# Tuning a minibinder against a Prochlorococcus acetyltransferase

The target is ribosomal protein S18-alanine N-acetyltransferase from Prochlorococcus: MLKHDIQAMEVIHLGPEQINACMELNQLALNGLWSKQQWIQELIDSRSLCMGVLKSSTLLALACGWLVVDELHLTAIGVHPQHRRQGLARLLLSKLLEQGQRTGAIHATLEVARNNSAARGLYESCGFKTAGCRHHYYSNGQDALIQWRSLGKQAEPRQKI

The starting design is a minibinder of 63 residues: SVLEATLARAESFRIPEIRKEGLRLLRMMGDRAERVDMSNPDNVEYLREMADRYFEKIEALEQ

In silico complex, binder last:
Amino acid sequence: MLKHDIQAMEVIHLGPEQINACMELNQLALNGLWSKQQWIQELIDSRSLCMGVLKSSTLLALACGWLVVDELHLTAIGVHPQHRRQGLARLLLSKLLEQGQRTGAIHATLEVARNNSAARGLYESCGFKTAGCRHHYYSNGQDALIQWRSLGKQAEPRQKI
Amino acid sequence: SVLEATLARAESFRIPEIRKEGLRLLRMMGDRAERVDMSNPDNVEYLREMADRYFEKIEALEQ
């Protein structure tokens, strides 16, 4: 029943037990972004934020980021091709940003290929703005846009209150 | 290179937890250098500037 499928969907933190699922999405959605060893490093490093959407034991989407002190740098986001256009990337990006803020981030940054209009549209819909451009950034010669977003910071309450 | 400068700066920290953060940054800059066209000097400069900005944040933890 379709309602059970929706209710079974779950956002989780990814660990090394999801390595094979991450490698599959790496190929299907990320054009082989990272080697297996690089994925293992991201999944075991407690200071890397890696999150995914599971449905019935299938990993439908993943998103990863670094936290360096107060800045979250997005490093990967991908959706299984058969599950696109269901809002999974936006959901997962929102959850990743929330988790980054909970762990101290007040800014988020990313790099995106200039010609990747779908990813740019996603990021901009989540409040990212272009802050710069790097000419011939990628090994294939494509430019990158540098995008930035405030995550806000807690106002320090007055001590006496 | 960016990686050599990153290593030297990370090793200059004396507080072990801060040094660990610097060495983590080295790993992450190394991973990025594998995907970026490092023959382009503007990209080398960008990665150096990124590393400097992150090191400033890490150094502030020693204060």
């Amino acid at each position: 029943m379709l309602k059970h499928d929706i209710q079974a969907m779950e956002v989780i933190h990814l660990g090394p037990e999801q390595i094979n699922a991450c490698m599959e999405l790496n190929q299907l959605a990320l054009n082989g972004l990272w080697s297996k060893q690089q994925w293992i490093q991201e999944l075991i490093d407690s200071r890397s934020l890696c999150m995914g959407v599971l449905k019935s034991s299938t990993l439908l989407a993943l998103a990863c980021g670094w936290l360096v002190v107060d800045e979250l740098h997005l490093t990967a986001i991908g959706v299984h091709p058969q599950h696109r256009r269901q809002g999974l990337a936006r959901l997962l990006l929102s959850k990743l940003l929330e988790q980054g803020q909970r762990t101290g981030a007040i800014h988020a940054t990313l790099e995106v290929a200039r010609n990747n209009s779908a990813a740019r549209g996603l990021y901009e819909s989540c409040g990212f703005k272009t802050a710069g451009c790097r000419h011939h950034y990628y090994s294939n010669g494509q430019d990158a846009l540098i995008q930035w977003r405030s995550l806000g910071k807690q106002a320090e309450p007055r001590q006496k209150i | 290179s960016v990686l050599e400068a990153t290593l030297a700066r990370a090793e200059s920290f004396r507080i072990p937890e801060i040094r660990k953060e610097g060495l983590r940054l080295l790993r992450m800059m190394g991973d990025r250098a594998e995907r970026v066209d490092m023959s382009n000097p503007d990209n080398v400069e960008y990665l150096r500037e990124m590393a400097d900005r992150y090191f400033e944040k890490i150094e502030a933890l020693e204060q």

The site spans a target helix bearing Q38 and E42, a loop with D45 and R47, strands presenting W66, V68, E71, H73, E111 and R134, and a loop running from H135 to S139. The binder meets it with helix 2, helix 3 and the loop between them.

Every structure and every effect on binding here is a computational prediction, not a measurement. Each round mutates the parent sequence, meaning the best design so far, and only an improvement replaces it.

## Round 1: V36W

V36, in the binder's loop, rests against target Y137. The V36W substitution is predicted to reduce affinity for the target. Tryptophan keeps that contact and even adds a hydrogen bond to Y137, so the contacts offer no clear explanation. Its bulk may suit the loop poorly.

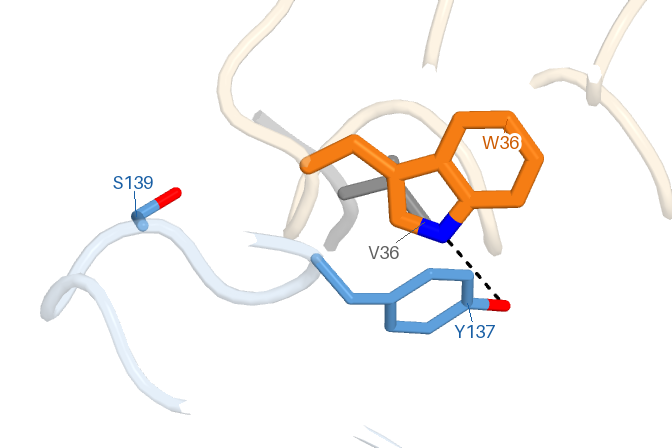
V36W beside target Y137 and S139, with the old side chain in gray, the new one in orange and target residues in blue. Only one of the repeated predictions is pictured each time, with dashes for its possible hydrogen bonds; some don't hold up in repeat predictions, and the text doesn't count them.

## Round 2: D37Y

The next loop residue, D37, shares a backbone-to-backbone hydrogen bond with target Y137. The prediction for D37Y: a worse binder. The bond survives, which points toward the side chain. A large ring may support the loop's shape less well than a short polar group.

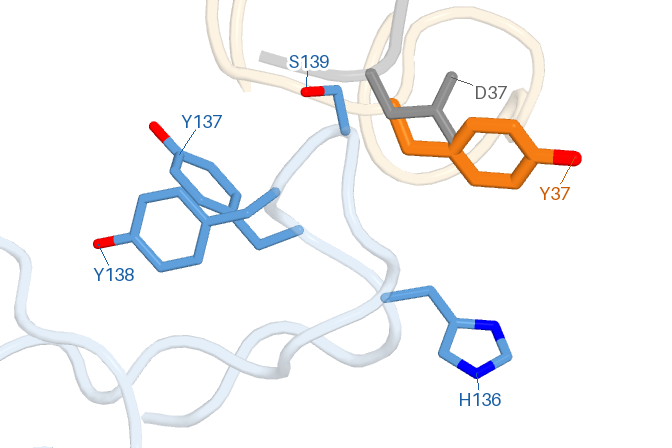
D37Y alongside target residues H136 to S139.

## Round 3: D37N

D37N replaces the carboxylate with an amide at the position that pairs with the backbone of target Y137. In summary, D37N is computed to be a neutral change, and the parent sequence stays. N37 keeps the backbone bond, and the negative charge appears dispensable when size and polarity are preserved.

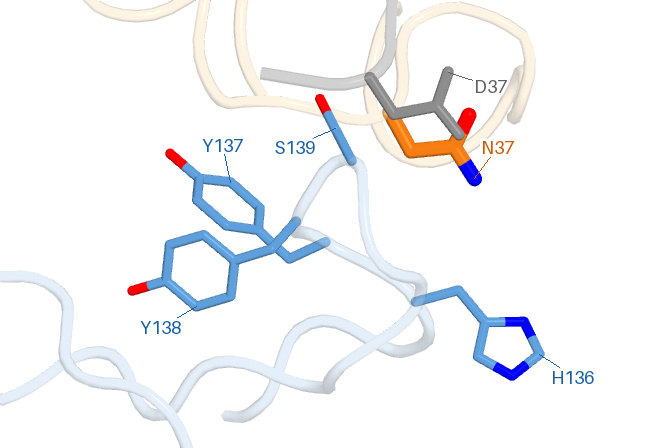
D37N alongside target residues H136 to S139.

## Round 4: D37P, N40H and D42W

In the binder's loop, D37 bonds to the backbone of target Y137, and N40 to that of H135 and H136. D42, in helix 3, makes a backbone hydrogen bond with target R134. Introducing D37P, N40H and D42W is expected to lower binding sharply.

The variant cannot be placed reliably on the target. Proline restricts the backbone and lacks an amide hydrogen, making it a plausible culprit, but the three effects cannot be separated.

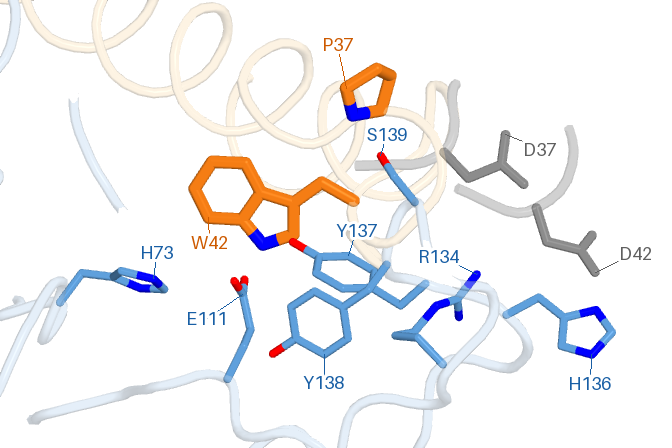
D42W and D37P, laid onto the parent's pose, near target R134 and H136 to S139.

## Round 5: N43H

N43, in binder helix 3, hydrogen-bonds to the backbone of target H136 and Y137 and lies against Y137. Modeling suggests that, upon N43H, the binder loses affinity. Histidine retains the Y137 contacts but misses H136, and binder D37 loses its bond to target Y137. The ring probably cannot reproduce the amide's geometry.

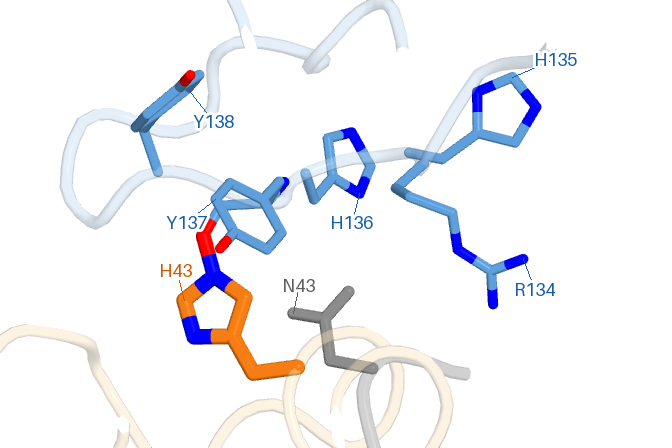
N43H facing target residues R134 to Y138.

## Round 6: R32K

R32, in binder helix 2, forms a salt bridge with target E111 and both touches and hydrogen-bonds to H73. The R32K substitution is predicted to enhance affinity greatly, and it enters the parent sequence. Lysine keeps these interactions and also packs against E111. Its compact charged tip may fit better than arginine's broad one, though the contact change is modest for so large a gain.

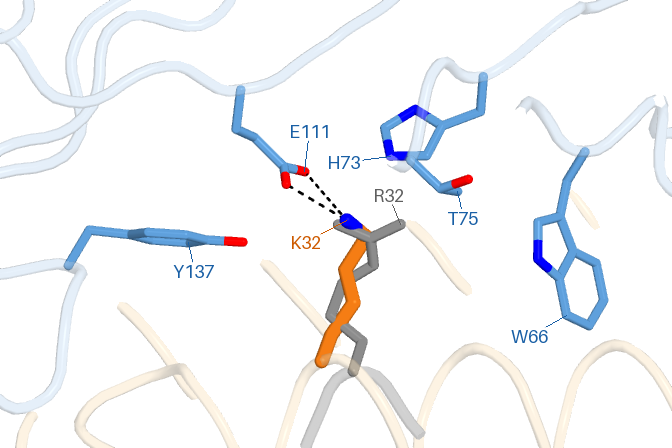
R32K among target W66, H73, T75, E111 and Y137.

## Round 7: Y54L

Y54, in binder helix 3, lies against target V68 and E71 and hydrogen-bonds to the latter. The prediction for Y54L: a better binder, so it is carried forward. Leucine keeps the V68 contact, and binder K57 gains a salt bridge with target E71, although binder K32 loses its hold on target H73. The smaller side chain may satisfy hydrophobic V68 while freeing E71 for a charged partner.

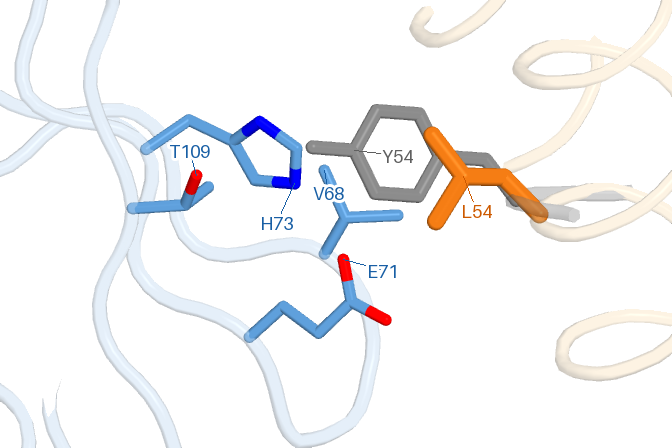
Y54L near target V68, E71 and H73.

## Round 8: E21M

E21, in binder helix 2, forms a salt bridge with target R47. In summary, E21M is a computed improvement, and it joins the parent sequence.

Methionine packs against R47. Binder R24 leaves target D45 and L67 and stops packing against R47, turning instead to E42 and W66, while binder L25 also reaches W66. The benefit may come from this rearrangement, which covers an aromatic surface and eases contact between two arginines.

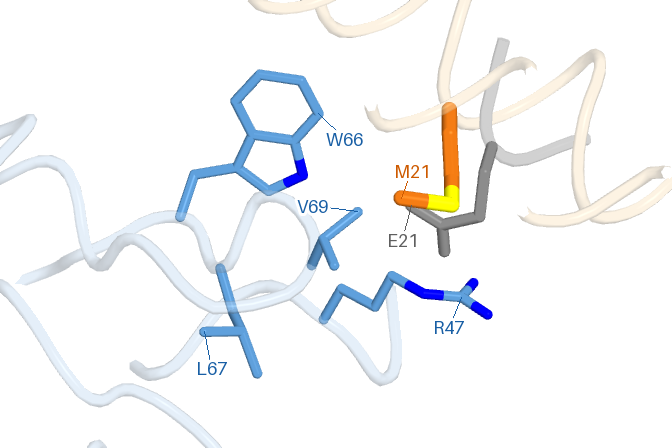
E21M near target R47, W66, L67 and V69.

## Round 9: A33V

A33, in binder helix 2, has no consistent contact with the target. Introducing A33V is expected to leave binding intact, and the parent sequence is unchanged. Valine finds no partner either, which probably explains the indifference.

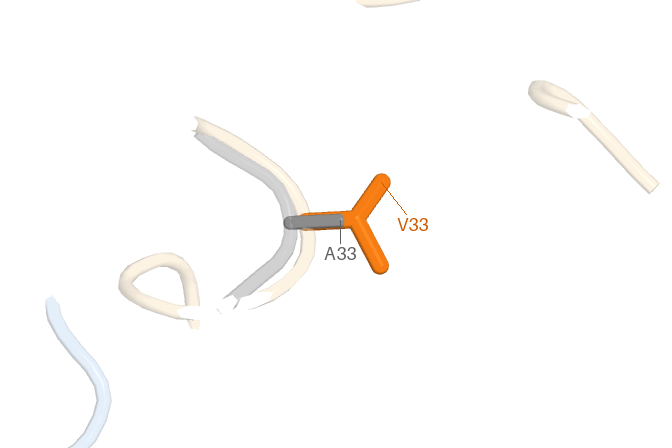
A33V, with no target residue near enough to be drawn.

## Round 10: N43L

N43L puts a similarly sized hydrocarbon where the binder's amide bonds to the backbone of target H136 and Y137. Modeling suggests that, upon N43L, the binder loses a great deal of affinity. Leucine still touches Y137 but cannot make those bonds, and backbone hydrogen bonds from binder R35 to target S139 and binder D42 to target R134 also disappear. Packing alone seems insufficient here.

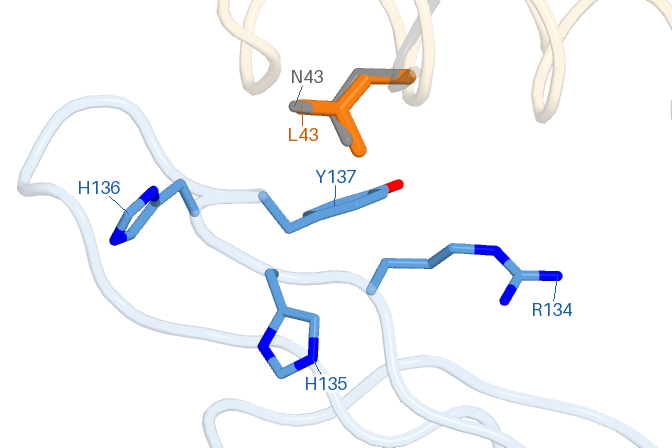
N43L facing target residues R134 to Y137.

## Round 11: V2L, E17D and A33V

V2 lies in binder helix 1, and E17 and A33 in helix 2. None contacts the target steadily. Together, the V2L, E17D and A33V substitutions are predicted to enhance affinity, and all three are carried forward.

Only D17 gains a partner, forming a salt bridge with target R47. Since A33V alone is neutral, E17D is the likeliest contributor, but no variant isolates it from V2L.

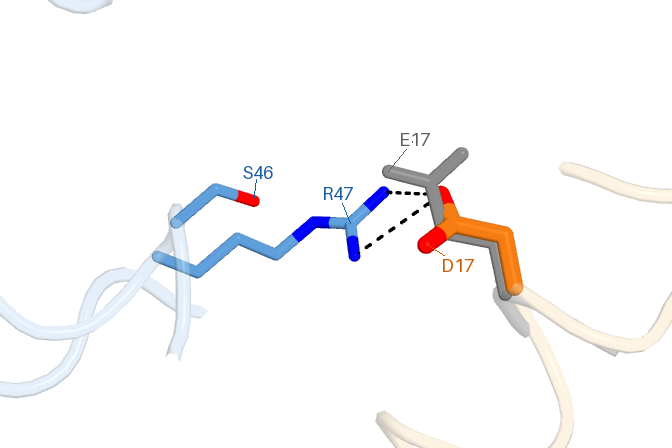
E17D beside target S46 and R47.

## Round 12: Y46Q, L47I and R53P

In binder helix 3, Y46 nestles against target R134, Y137 and I146, L47 grazes Y137, and R53 forms a salt bridge with E71. The prediction for Y46Q, L47I and R53P together: a much worse binder.

Q46 touches and hydrogen-bonds to R134 alone, while I47 and P53 have no stable partners. Lost aromatic packing, a lost salt bridge and a proline within a helix could each contribute.

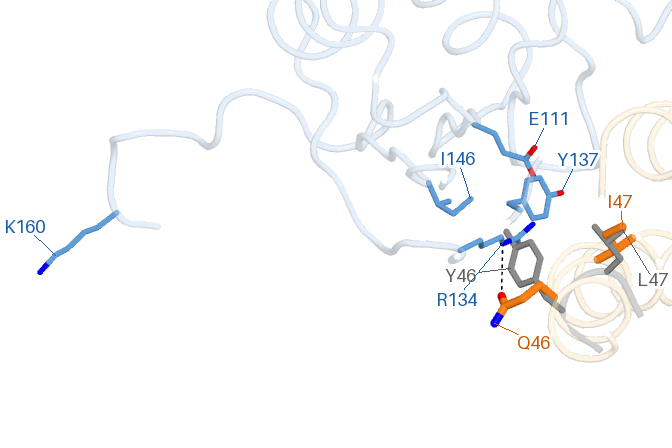
Y46Q and L47I near target E111, R134, Y137 and I146.

## Round 13: D37L

D37L places a hydrophobic side chain on the loop residue that pairs with the backbone of target Y137. In summary, D37L is a large computed setback, and no dependable binding pose emerges. With asparagine tolerated and tyrosine and leucine disfavored, the binder's loop probably needs a small polar residue here to hold its shape.

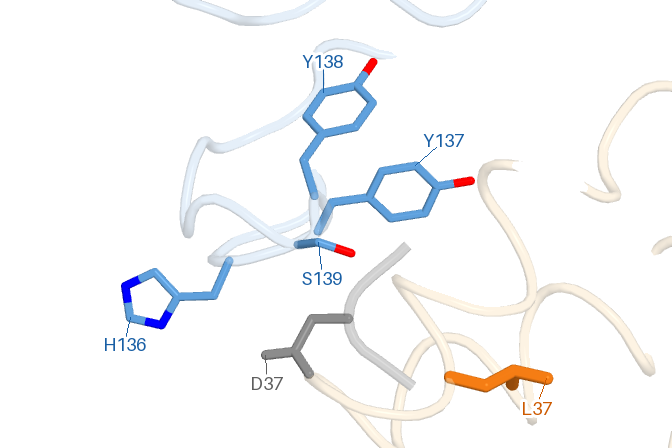
D37L, laid onto the parent's pose, beside target H136 to S139.

## Round 14: R27V

R27, in binder helix 2, forms a salt bridge with target E42, lies along Q38 and bonds to its backbone. Introducing R27V is expected to lower binding. Valine makes no lasting contact, presumably because it is too short and nonpolar to engage this target helix.

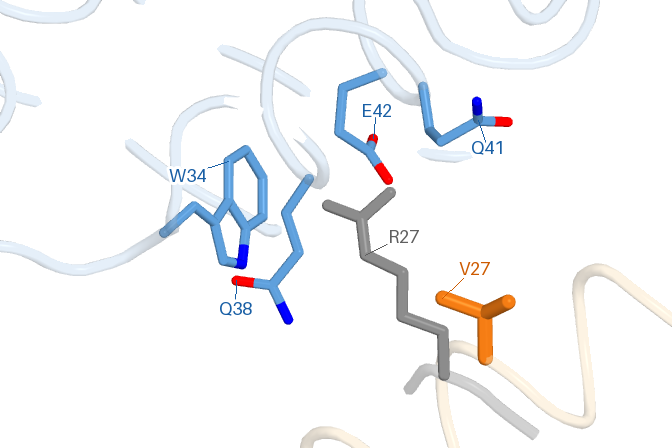
R27V near target W34, Q38, Q41 and E42.

## Round 15: R27Q

R27Q swaps the same arginine, the partner of target Q38 and E42, for an uncharged amide. Modeling suggests that, upon R27Q, the binder retains its affinity, and the parent sequence keeps R27. Glutamine hydrogen-bonds to E42, so reach and polarity seem to matter more than charge.

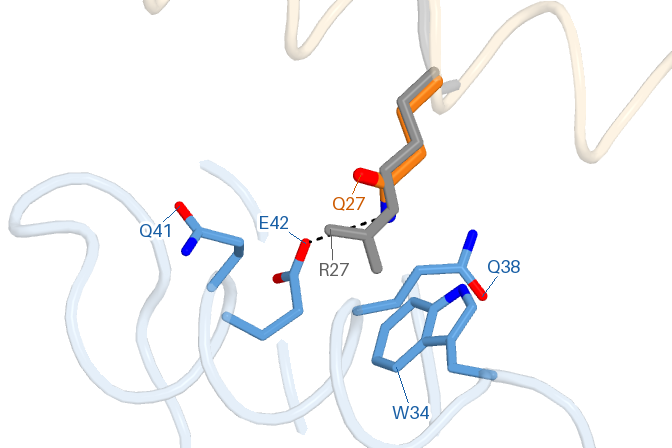
R27Q near target W34, Q38, Q41 and E42.

## Round 16: V36W

In the current parent sequence, V36 touches target Y137 and also makes a backbone hydrogen bond with S139. The V36W substitution is predicted to reduce affinity severely. Tryptophan again contacts and hydrogen-bonds to Y137, but binder positions 35 and 36 both lose their backbone bonds to target S139. The large ring probably pushes the two backbones out of alignment.

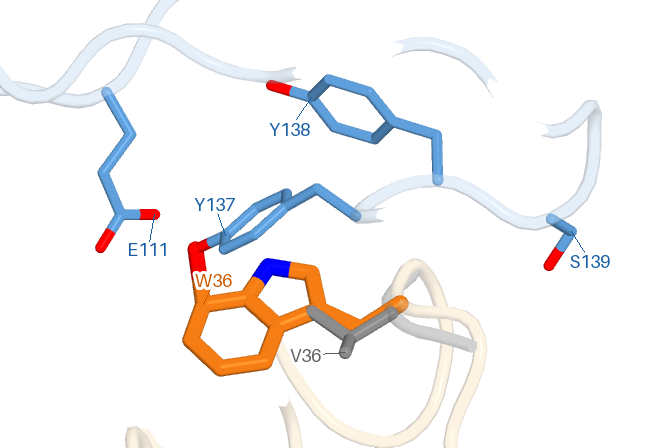
V36W near target E111, Y137, Y138 and S139.

## Round 17: N43L

Binder N43 still lies against target Y137 and bonds to the backbone of H136 and Y137. The prediction for N43L in this background: a much worse binder. Leucine packs against R134 and Y137, but the amide's bonds vanish, as does the bond from binder D42 to target R134. Added packing apparently cannot replace them.

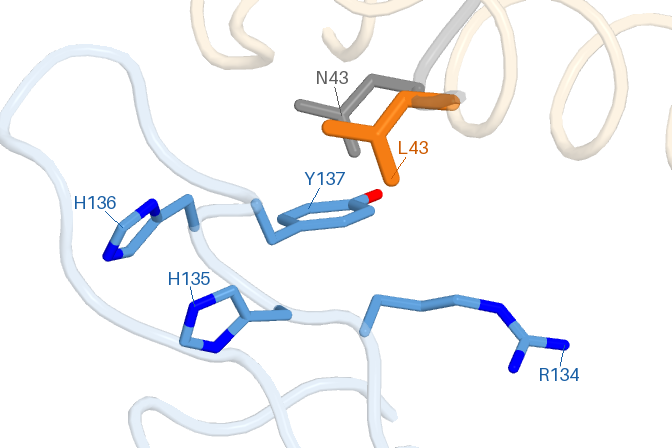
N43L beside target R134, H135, H136 and Y137.

## Round 18: Y46F, L47H and L54F

Along binder helix 3, Y46 contacts target R134, Y137 and I146, L47 just brushes Y137, and L54 sits against V68 and H73. In summary, Y46F, L47H and L54F together are a large computed setback.

F46 keeps its partners, and H47 packs against and hydrogen-bonds to Y137. F54 covers V68 and E71, while binder K57 loses its salt bridge with target E71. This fits the idea from round 7 that a ring at position 54 obstructs that pair, but the loss cannot be assigned to one mutation.

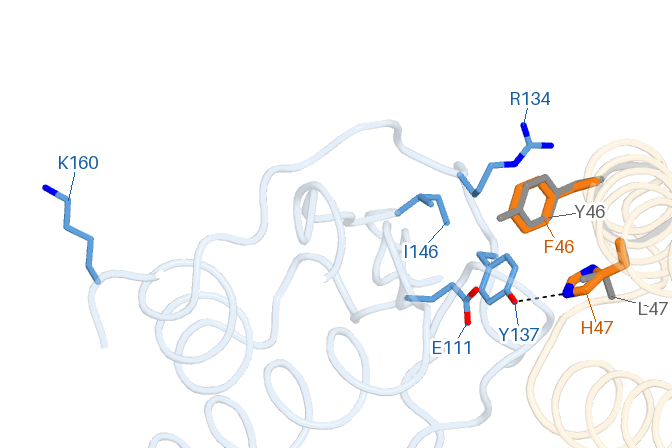
Y46F and L47H near target E111, R134, Y137 and I146.

## Round 19: M21W

M21, in binder helix 2, rests on target R47. Introducing M21W is expected to lower binding. Tryptophan spreads over target R47, L67, V68 and V69, but binder D17 loses its salt bridge with R47, and binder K57 and I58 stop packing against E71 and V68, respectively. The ring seems to gain its contacts at its neighbors' expense.

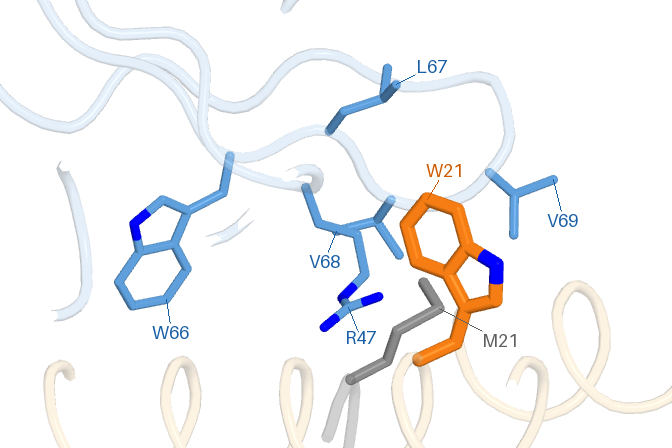
M21W near target R47 and W66 to V69.

## What this target wants from a binder

The best design is the parent sequence set in round 11: SLLEATLARAESFRIPDIRKMGLRLLRMMGDKVERVDMSNPDNVEYLREMADRLFEKIEALEQ

It carries V2L, E17D, E21M, R32K, A33V and Y54L. It is predicted to bind far better than the starting design, and its interface is modeled with confidence.

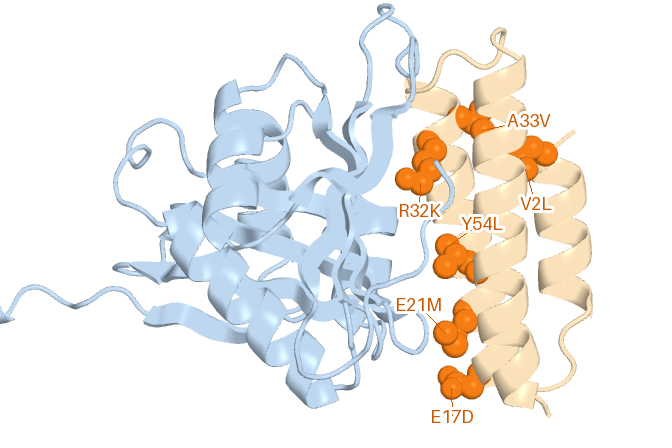
The final complex, with the target in pale blue, the binder in pale orange and side chains that differ from the start as orange spheres.

The predictions favor a close backbone fit to the target segment from R134 to S139. On the binder, that means asparagine at 43, a compact valine at 36 and a short polar residue, aspartate or asparagine, at 37. Binder Y46 adds aromatic packing, although it is never changed on its own.

Along binder helix 2, they favor lysine at 32 facing target E111, and a long polar side chain at 27 reaching target E42. Methionine at 21, probably helped by aspartate at 17, suits target R47, while binder R24, L25 and M28 cover target W66. In helix 3, leucine at 54 meets target V68 and appears to leave room for binder K57 to pair with target E71.

The predictions argue against tryptophan at binder positions 21 and 36, tyrosine or leucine at 37, histidine or leucine at 43, and valine at 27. Prolines at 37 and 53 are suspect too, though seen only in combinations. At this site, an extra contact rarely seems to repay the loss of backbone hydrogen bonds around the target's Y137.